# Side-chain replacements in a nanobody directed at SdhE

Target, the FAD assembly factor SdhE from Celeribacter: MTETHEHRLKRIKIRAWRRGIKEMDLLIGGYADAHLAAMTVEELDAFEHMMDENDQDLLSWVTHQEPTPAHFKVMLDKVVAFADPKLWLK

Starting nanobody (VHH): EVQLVESGGGVVQPGGSLRLSCAASGFLSHYFLLSWVRQAPGKGPEWVSWILTVTDKTFYADSVKGRFTISRDNSKNTLYLQMNSLRPEDTALYYCATGPMLESFRRSSSQGTLVTVSS

The two are predicted to dock like this:
């Protein structure tokens, strides 16, 4: 069965908020809520590919403990730049 | 696990200033988020300010905006909170923390530093 664009966005949004550590929920989920509808297919592919990585690797890249793989750098930089504490206040 | 030690608290009159420091045993730059959290007597913890280590972008609770400034010095591996125009309602035990504010502010073994604002 071919997945519709609408179903793809819903699936990605669920994955973005179901991370293994809270920092990744807030960072990735927050970005998805704000930007998914406007992403191109290429950007959706990049975003999904990034989300396949484990959360400890993602954390190590965004904190510069390890070099970010080149093919993730553009997408991760956008996600980090969007980080908004108003989304995190509860 | 990182060890965090707060200092700089004390008793001050309304309108006064204090600068809090947070020294760490590990590299603070390895954490995505650094923050100051406070807990007034009989109240739950309240975040005060935080800083994103990658961008140095800063954020403040509305109650302290314009009066408090968070900063850090990587060469000294230290986080700071400059508190100006202090008010009695700022009286609290102040903690520094790594990670998301309220869920994780007790992840480190810290005792906080007491700030008392009273005339």
């Amino acid at each position: 069965m071919t997945e519709t664009h609408e179903h793809r966005l819903k699936r990605i949004k669920i994955r973005a908020w179901r991370r293994g550590i809270k920092e990744m929920d807030l960072l990735i989920g927050g970005y998805a809520d704000a930007h998914l509808a406007a992403m191109t297919v290429e950007e959706l592919d990049a975003f999904e590919h990034m989300m396949d990585e484990n959360d400890q690797d993602l954390l190590s890249w965004v904190t510069h403990q390890e070099p970010t793989p080149a093919h993730f750098k553009v997408m991760l930089d956008k996600v980090v730049a969007f980080a908004d504490p108003k989304l995190w206040l509860k | 696990e990182v060890q965090l030690v707060e200092s700089g608290g004390g008793v001050v009159q309304p309108g006064g200033s204090l600068r809090l420091s947070c020294a760490a045993s590990g590299f603070l730059s390895h954490y995505f988020l650094l923050s100051w959290v406070r807990q007034a007597p009989g109240k739950g913890p309240e975040w005060v300010s935080w800083i994103l280590t990658v961008t140095d972008k800063t954020f403040y609770a509305d109650s302290v905006k314009g009066r408090f400034t968070i900063s850090r010095d990587n060469s000294k591996n230290t986080l700071y909170l400059q508190m100006n125009s202090l008010r009695p309602e700022d009286t609290a035990l102040y903690y520094c923390a790594t990670g998301p504010m309220l869920e994780s502010f007790r992840r480190s073994s810290s005792q906080g530093t007491l700030v008392t604002v009273s005339s």

The site on SdhE comprised a helical stretch bearing K22, E23, L26 and L27, a second patch from L59 to Q65, and the C-terminal segment from V80 to L89. Residues are numbered sequentially along each chain, without an antibody numbering scheme. All structures and binding effects described here were computed, and none was measured.

## Binder positions around target E23 and W88

The first candidate was L33Y+M101V. Binder L33 rested against target W88, while M101 had no stable partner. With these replacements, engagement was predicted to be impaired. No reliable pose emerged, so contacts could not explain the decline.

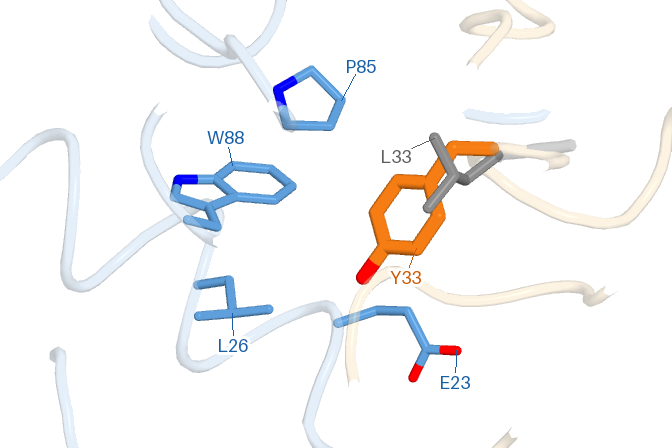
L33Y is shown near target E23, L26, P85 and W88, with the old side chain gray, the new one orange and target residues blue. In every panel, a dashed line is a polar contact in that particular model; the discussion ignores those that don't recur across predictions.

F32G+L33F+P100E altered three contacts: F32 with target L27, A83 and W88, L33 with W88, and P100 with K22, E23 and L26. Against the running best, still the starting design, it was predicted to be a poorer binder. Its placement was uncertain, but glycine may have removed useful packing, and glutamate may have repelled target E23.

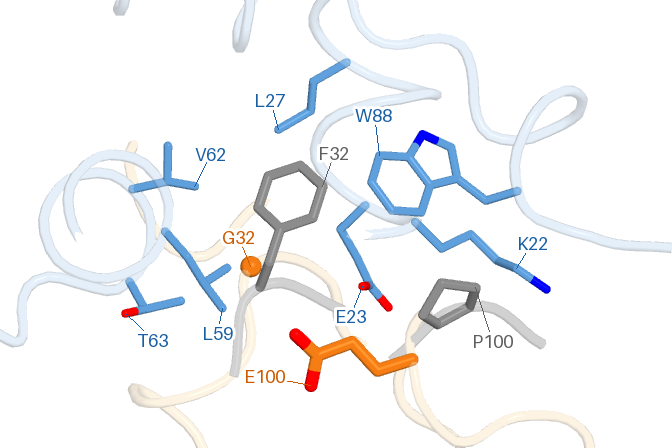
F32G and P100E are shown with target K22, E23, L27 and W88.

S29N+F32R replaced a serine that grazed target T63, together with the same phenylalanine. This variant was modelled as binding more loosely. It could not be placed reliably, although a charged arginine plausibly suited the largely nonpolar surroundings of F32 poorly.

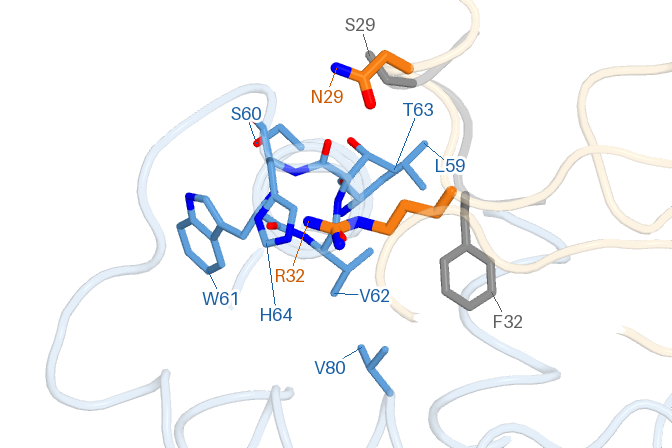
S29N+F32R is overlaid on the earlier pose, near target L59, V62 and T63.

In L33F+T55N+T58R, the outgoing leucine touched target W88, T55 brushed V80, and T58 had no lasting contact. Predicted binding rose sharply, and this candidate became the running best. F33 reached target E23 and L26 as well as W88, N55 hydrogen-bonded to the backbone of V80 and A83, and R58 skimmed P85. Binder L52 and K57 also gained contact with target D84, and K57 bonded to the A83 backbone. The larger ring and new hydrogen bonds probably helped, though no replacement was isolated.

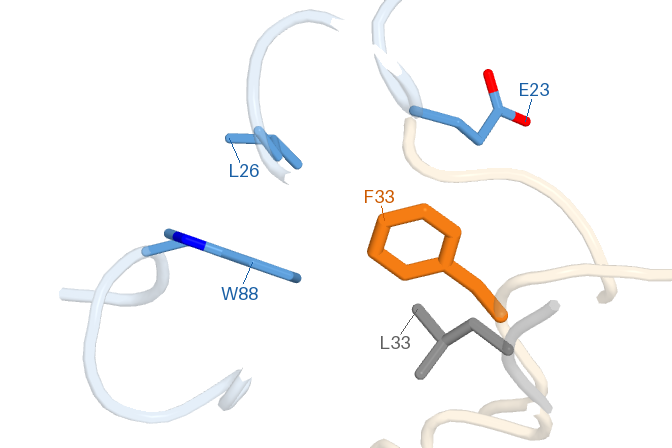
L33F is shown with target E23, L26 and W88.

H30S+F32L replaced a histidine that contacted target Q65 through packing and a backbone hydrogen bond, and a ring now lying against E23, L27, V62 and W88. In silico, affinity fell greatly. S30 made only glancing contacts, L32 touched just target E23 and T63, and binder L52 lost its hold on D84, P85 and W88. The smaller side chains may have left the interface underfilled.

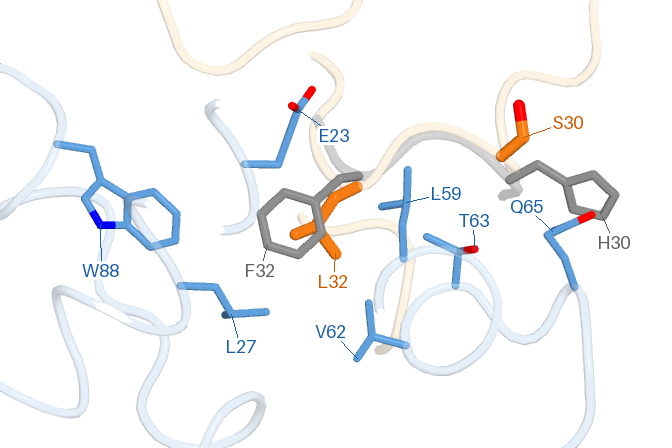
H30S+F32L is shown with target E23, T63, Q65 and W88.

F32I changed that same ring alone. Engagement was predicted to be greatly enhanced, and the replacement was carried forward. I32 kept target E23, V62 and W88 and exchanged L27 for L59. Binder W50 gained a hydrogen bond to the target P85 backbone, while K57 moved its packing from D84 to P85. The compact, β-branched isoleucine apparently fitted this hydrophobic patch better than a flat ring.

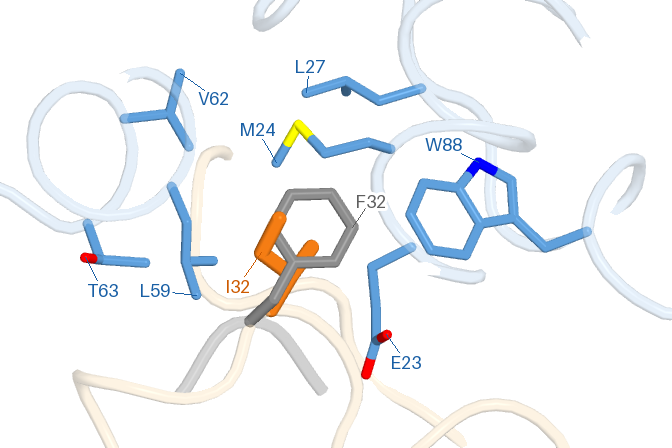
F32I is shown with target E23, L27, L59, V62 and W88.

## The hydrophobic patch and the surface around target P85

I32L+W50Q+L52T replaced the new isoleucine, the tryptophan lying on target P85 and L89, and a leucine touching A83, P85 and W88. It was predicted to be a far poorer binder than the running best. L32 traded target W88 for T63, Q50 retained only P85 packing, and T52 scarcely reached A83 and P85. Reduced nonpolar coverage, particularly of W88, was a likely cause.

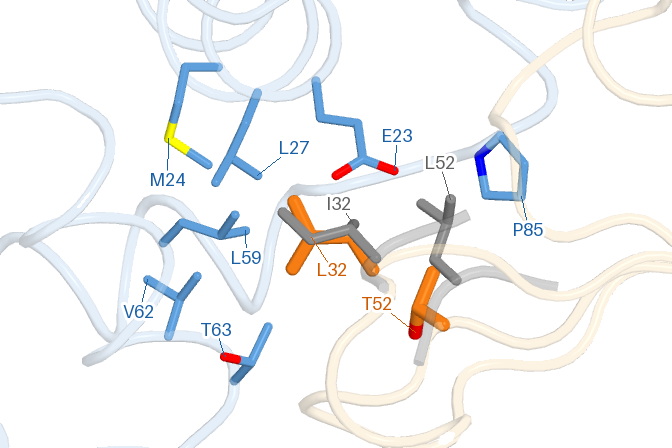
I32L and L52T are shown with target L59, V62, T63 and P85.

W50R+V54W+F59L altered W50 again, along with V54, which met target V62 and V80, and F59, which met P85 and K86. The variant was modelled as binding much more loosely. No dependable pose was obtained, so repulsion between R50 and target K86, or crowding by W54, remained conjecture.

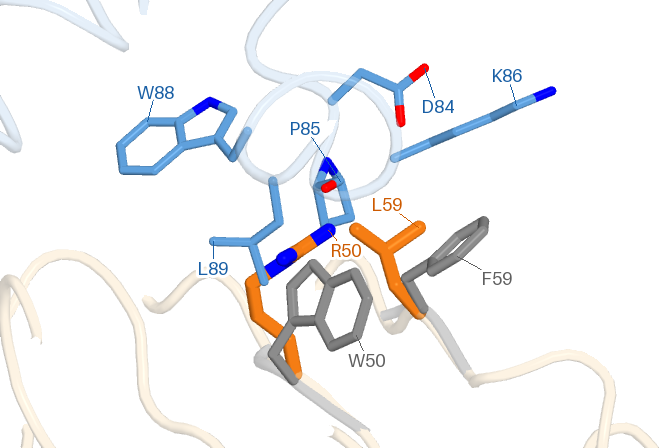
W50R and F59L are overlaid on the earlier pose, near target P85, K86 and L89.

H30S+I32L+P100D combined a change at I32 with replacement of the histidine beside target Q65 and the proline against K22, E23 and L26. Computed binding dropped steeply. The pose shifted, L32 left target L59, V62 and W88 in favor of E23 and L27, and S30 and D100 made only marginal contact. An aspartate near target E23 may have added charge repulsion.

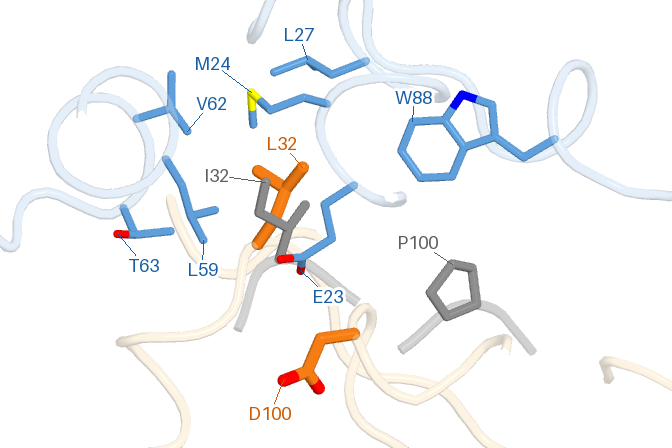
I32L and P100D are shown with target E23, L27, V62 and W88.

I32K+P100L replaced two residues that both bordered target E23. In silico, affinity was much lower. The nanobody adopted a different pose, with K32 forming a salt bridge to target D77 and a hydrogen bond to T68, while L100 took over the former partners of I32. This suggested that the patch preferred an aliphatic group to a charge.

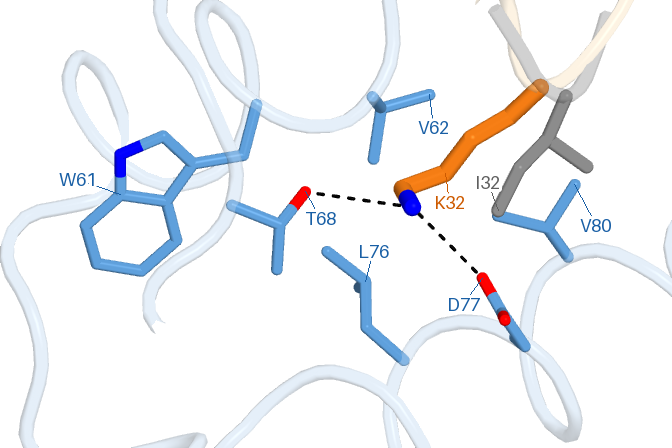
I32K is shown near target V62, T68 and D77, with the old binder overlaid on the new pose.

S29Y+L52I changed the serine at the edge of target T63 and the leucine spanning A83, P85 and W88. Engagement was predicted to be severely impaired. Y29 remained peripheral, whereas I52 kept only target A83, and binder I32 lost W88. Branching nearer the backbone may have suited position 52 poorly, although the tyrosine could have contributed.

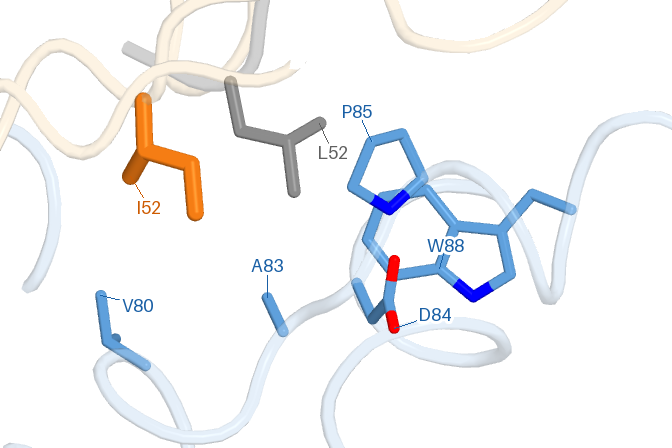
L52I is shown with target A83, P85 and W88.

I32V+L52F+R58K replaced two aliphatic residues contacting target W88 and an arginine that grazed P85. Against the running best, it was predicted to be a much poorer binder. V32 reached only target E23, F52 lay against L27, V80 and A83, and binder N55 lost its backbone bonds. Valine was probably too short, and phenylalanine may have displaced the neighboring loop.

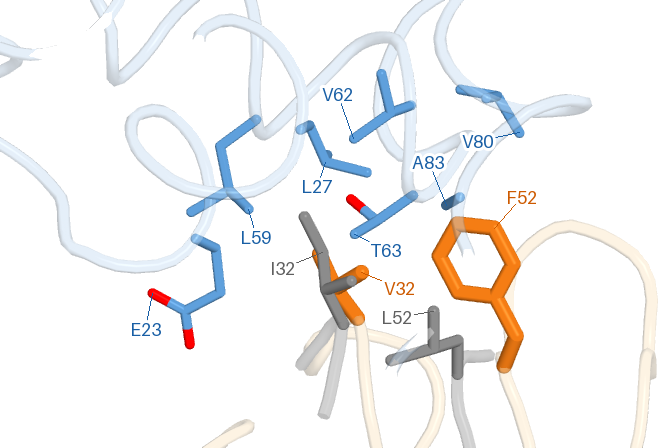
I32V and L52F are shown with target E23, L27, V80 and A83.

## The target backbone at V80–A83 and the rim of the site

I32P+N55Y replaced the isoleucine in the hydrophobic patch and the asparagine bonded to target V80 and A83. The variant was modelled as binding far more loosely. In a shifted pose, P32 lacked target V62 and W88, while Y55 leaned on V80 and hydrogen-bonded to D77. The new bond apparently did not repay the lost packing and backbone interactions.

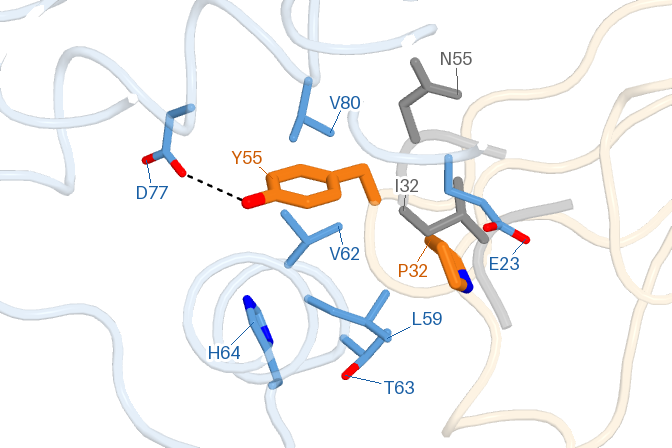
I32P+N55Y is shown with target E23, L59, D77 and V80.

V54S+K57D changed the valine against target V62 and V80, and a lysine that touched P85 and bonded to the A81 and A83 backbone. Predicted binding went down sharply. The pose was unresolved, but serine offers less nonpolar surface, and aspartate cannot replace lysine as a donor to backbone carbonyls, so either could have been responsible.

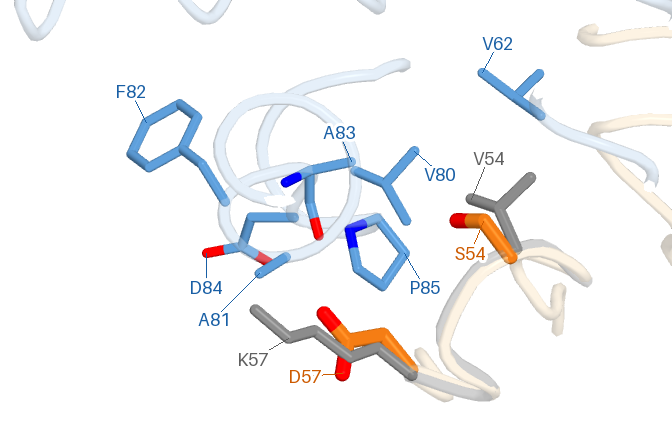
V54S+K57D is overlaid on the earlier pose, near target V62, V80, A81 and A83.

H30D replaced only the histidine resting on target Q65. In silico, it lowered affinity greatly. No trustworthy pose was available to explain this, although the result suggested that a short, negatively charged side chain was poorly tolerated here.

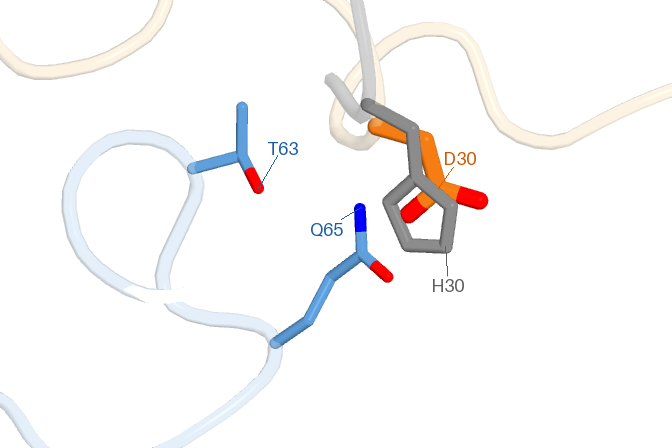
H30D is shown with target T63 and Q65.

K57R+P100Y enlarged the lysine bonded to target A81 and A83 and the proline against K22, E23 and L26. Engagement was expected to be strongly impaired. R57 retained only the A81 bond, Y100 lacked the L26 contact, and binder I32 and L52 both lost target W88. The added bulk may have prevented close seating.

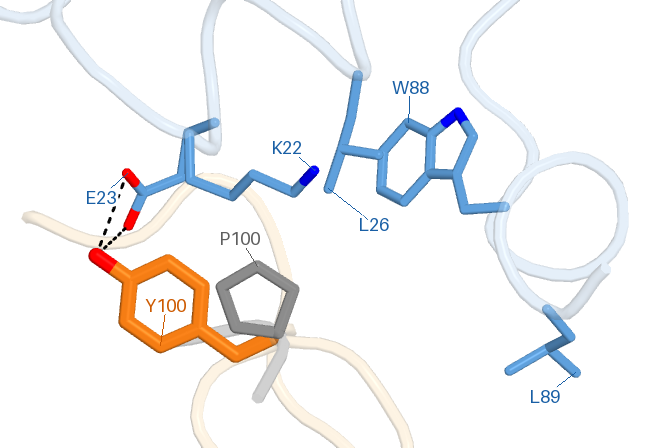
P100Y is shown with target K22, E23, L26 and W88.

V54F+P100K replaced the same proline and the valine touching target V62 and V80. It was predicted to bind far worse than the running best. F54 kept the valine's partners, but K100 found no stable contact, and binder N55 lost its bonds to target V80 and A83. Lost proline packing and crowding beside N55 were both plausible causes.

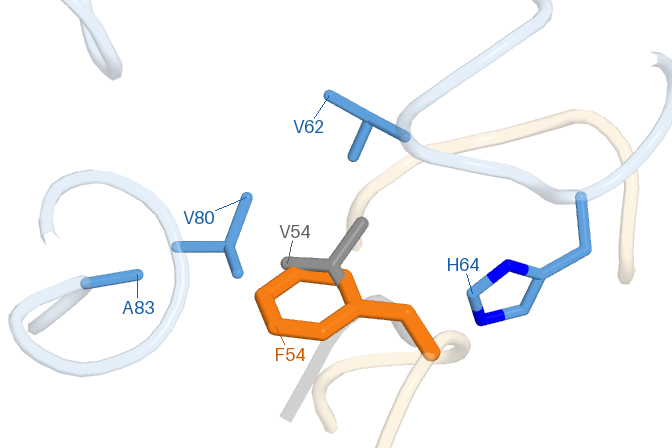
V54F is shown with target V62, H64, V80 and A83.

Y31L+W50I replaced a tyrosine with no consistent contact and the tryptophan that covered target P85 and L89 and bonded to the P85 backbone. The variant was modelled as binding more tightly and became the running best. L31 likewise had no steady partner, and I50 preserved the packing without the hydrogen bond, which thus appeared dispensable. Binder H30 gained a hydrogen bond to target Q65, and K57 regained D84. A smaller hydrophobic residue at 50 may have eased the fit, but its effect was not separated from that of Y31L.

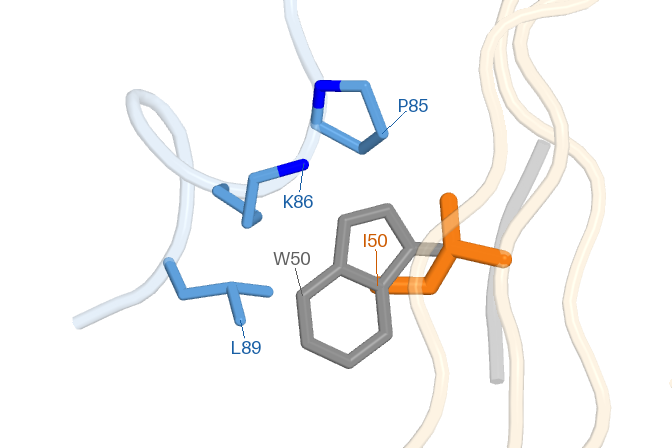
W50I is shown with target P85, K86 and L89.

## The interface as a whole

The best design carried Y31L+F32I+L33F+W50I+T55N+T58R. It was predicted to bind far better than the start, and its interface was modelled with confidence.

Its sequence was: EVQLVESGGGVVQPGGSLRLSCAASGFLSHLIFLSWVRQAPGKGPEWVSIILTVNDKRFYADSVKGRFTISRDNSKNTLYLQMNSLRPEDTALYYCATGPMLESFRRSSSQGTLVTVSS

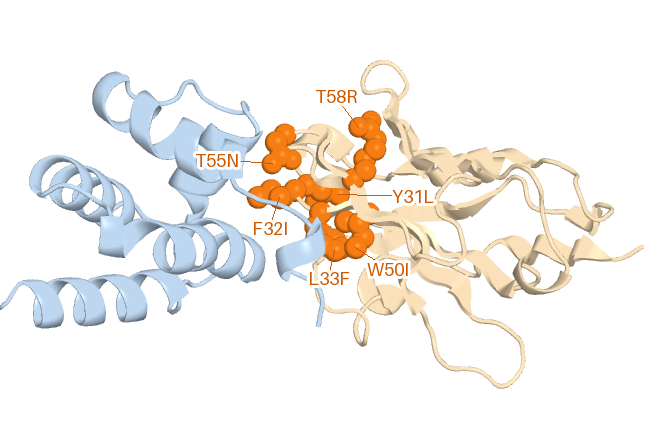
The final complex is shown with the target pale blue, the binder pale orange and side chains differing from the start as orange spheres.

The predictions favored closely fitted hydrophobic side chains around target W88, supplied by binder I32, F33 and L52. The evidence was clearest for isoleucine at 32, which was tested alone. Nonpolar residues at binder 47, 50 and 59 covered target P85 and L89, while the compact V54 met V62 and V80, and P100 met K22, E23 and L26. The favored polar groups were hydrogen-bond donors, binder N55 and K57, facing the target backbone at V80–A83, together with H30 beside target Q65.

The predictions disfavored aspartate at binder position 30. They also disfavored candidates that put charge at 32, 50 or 100, reshaped L52, or enlarged V54, N55, K57 or P100, although those changes were examined only in combinations. Even conservative exchanges accompanied large predicted losses, suggesting that this site rewards side-chain shape as well as hydrophobicity.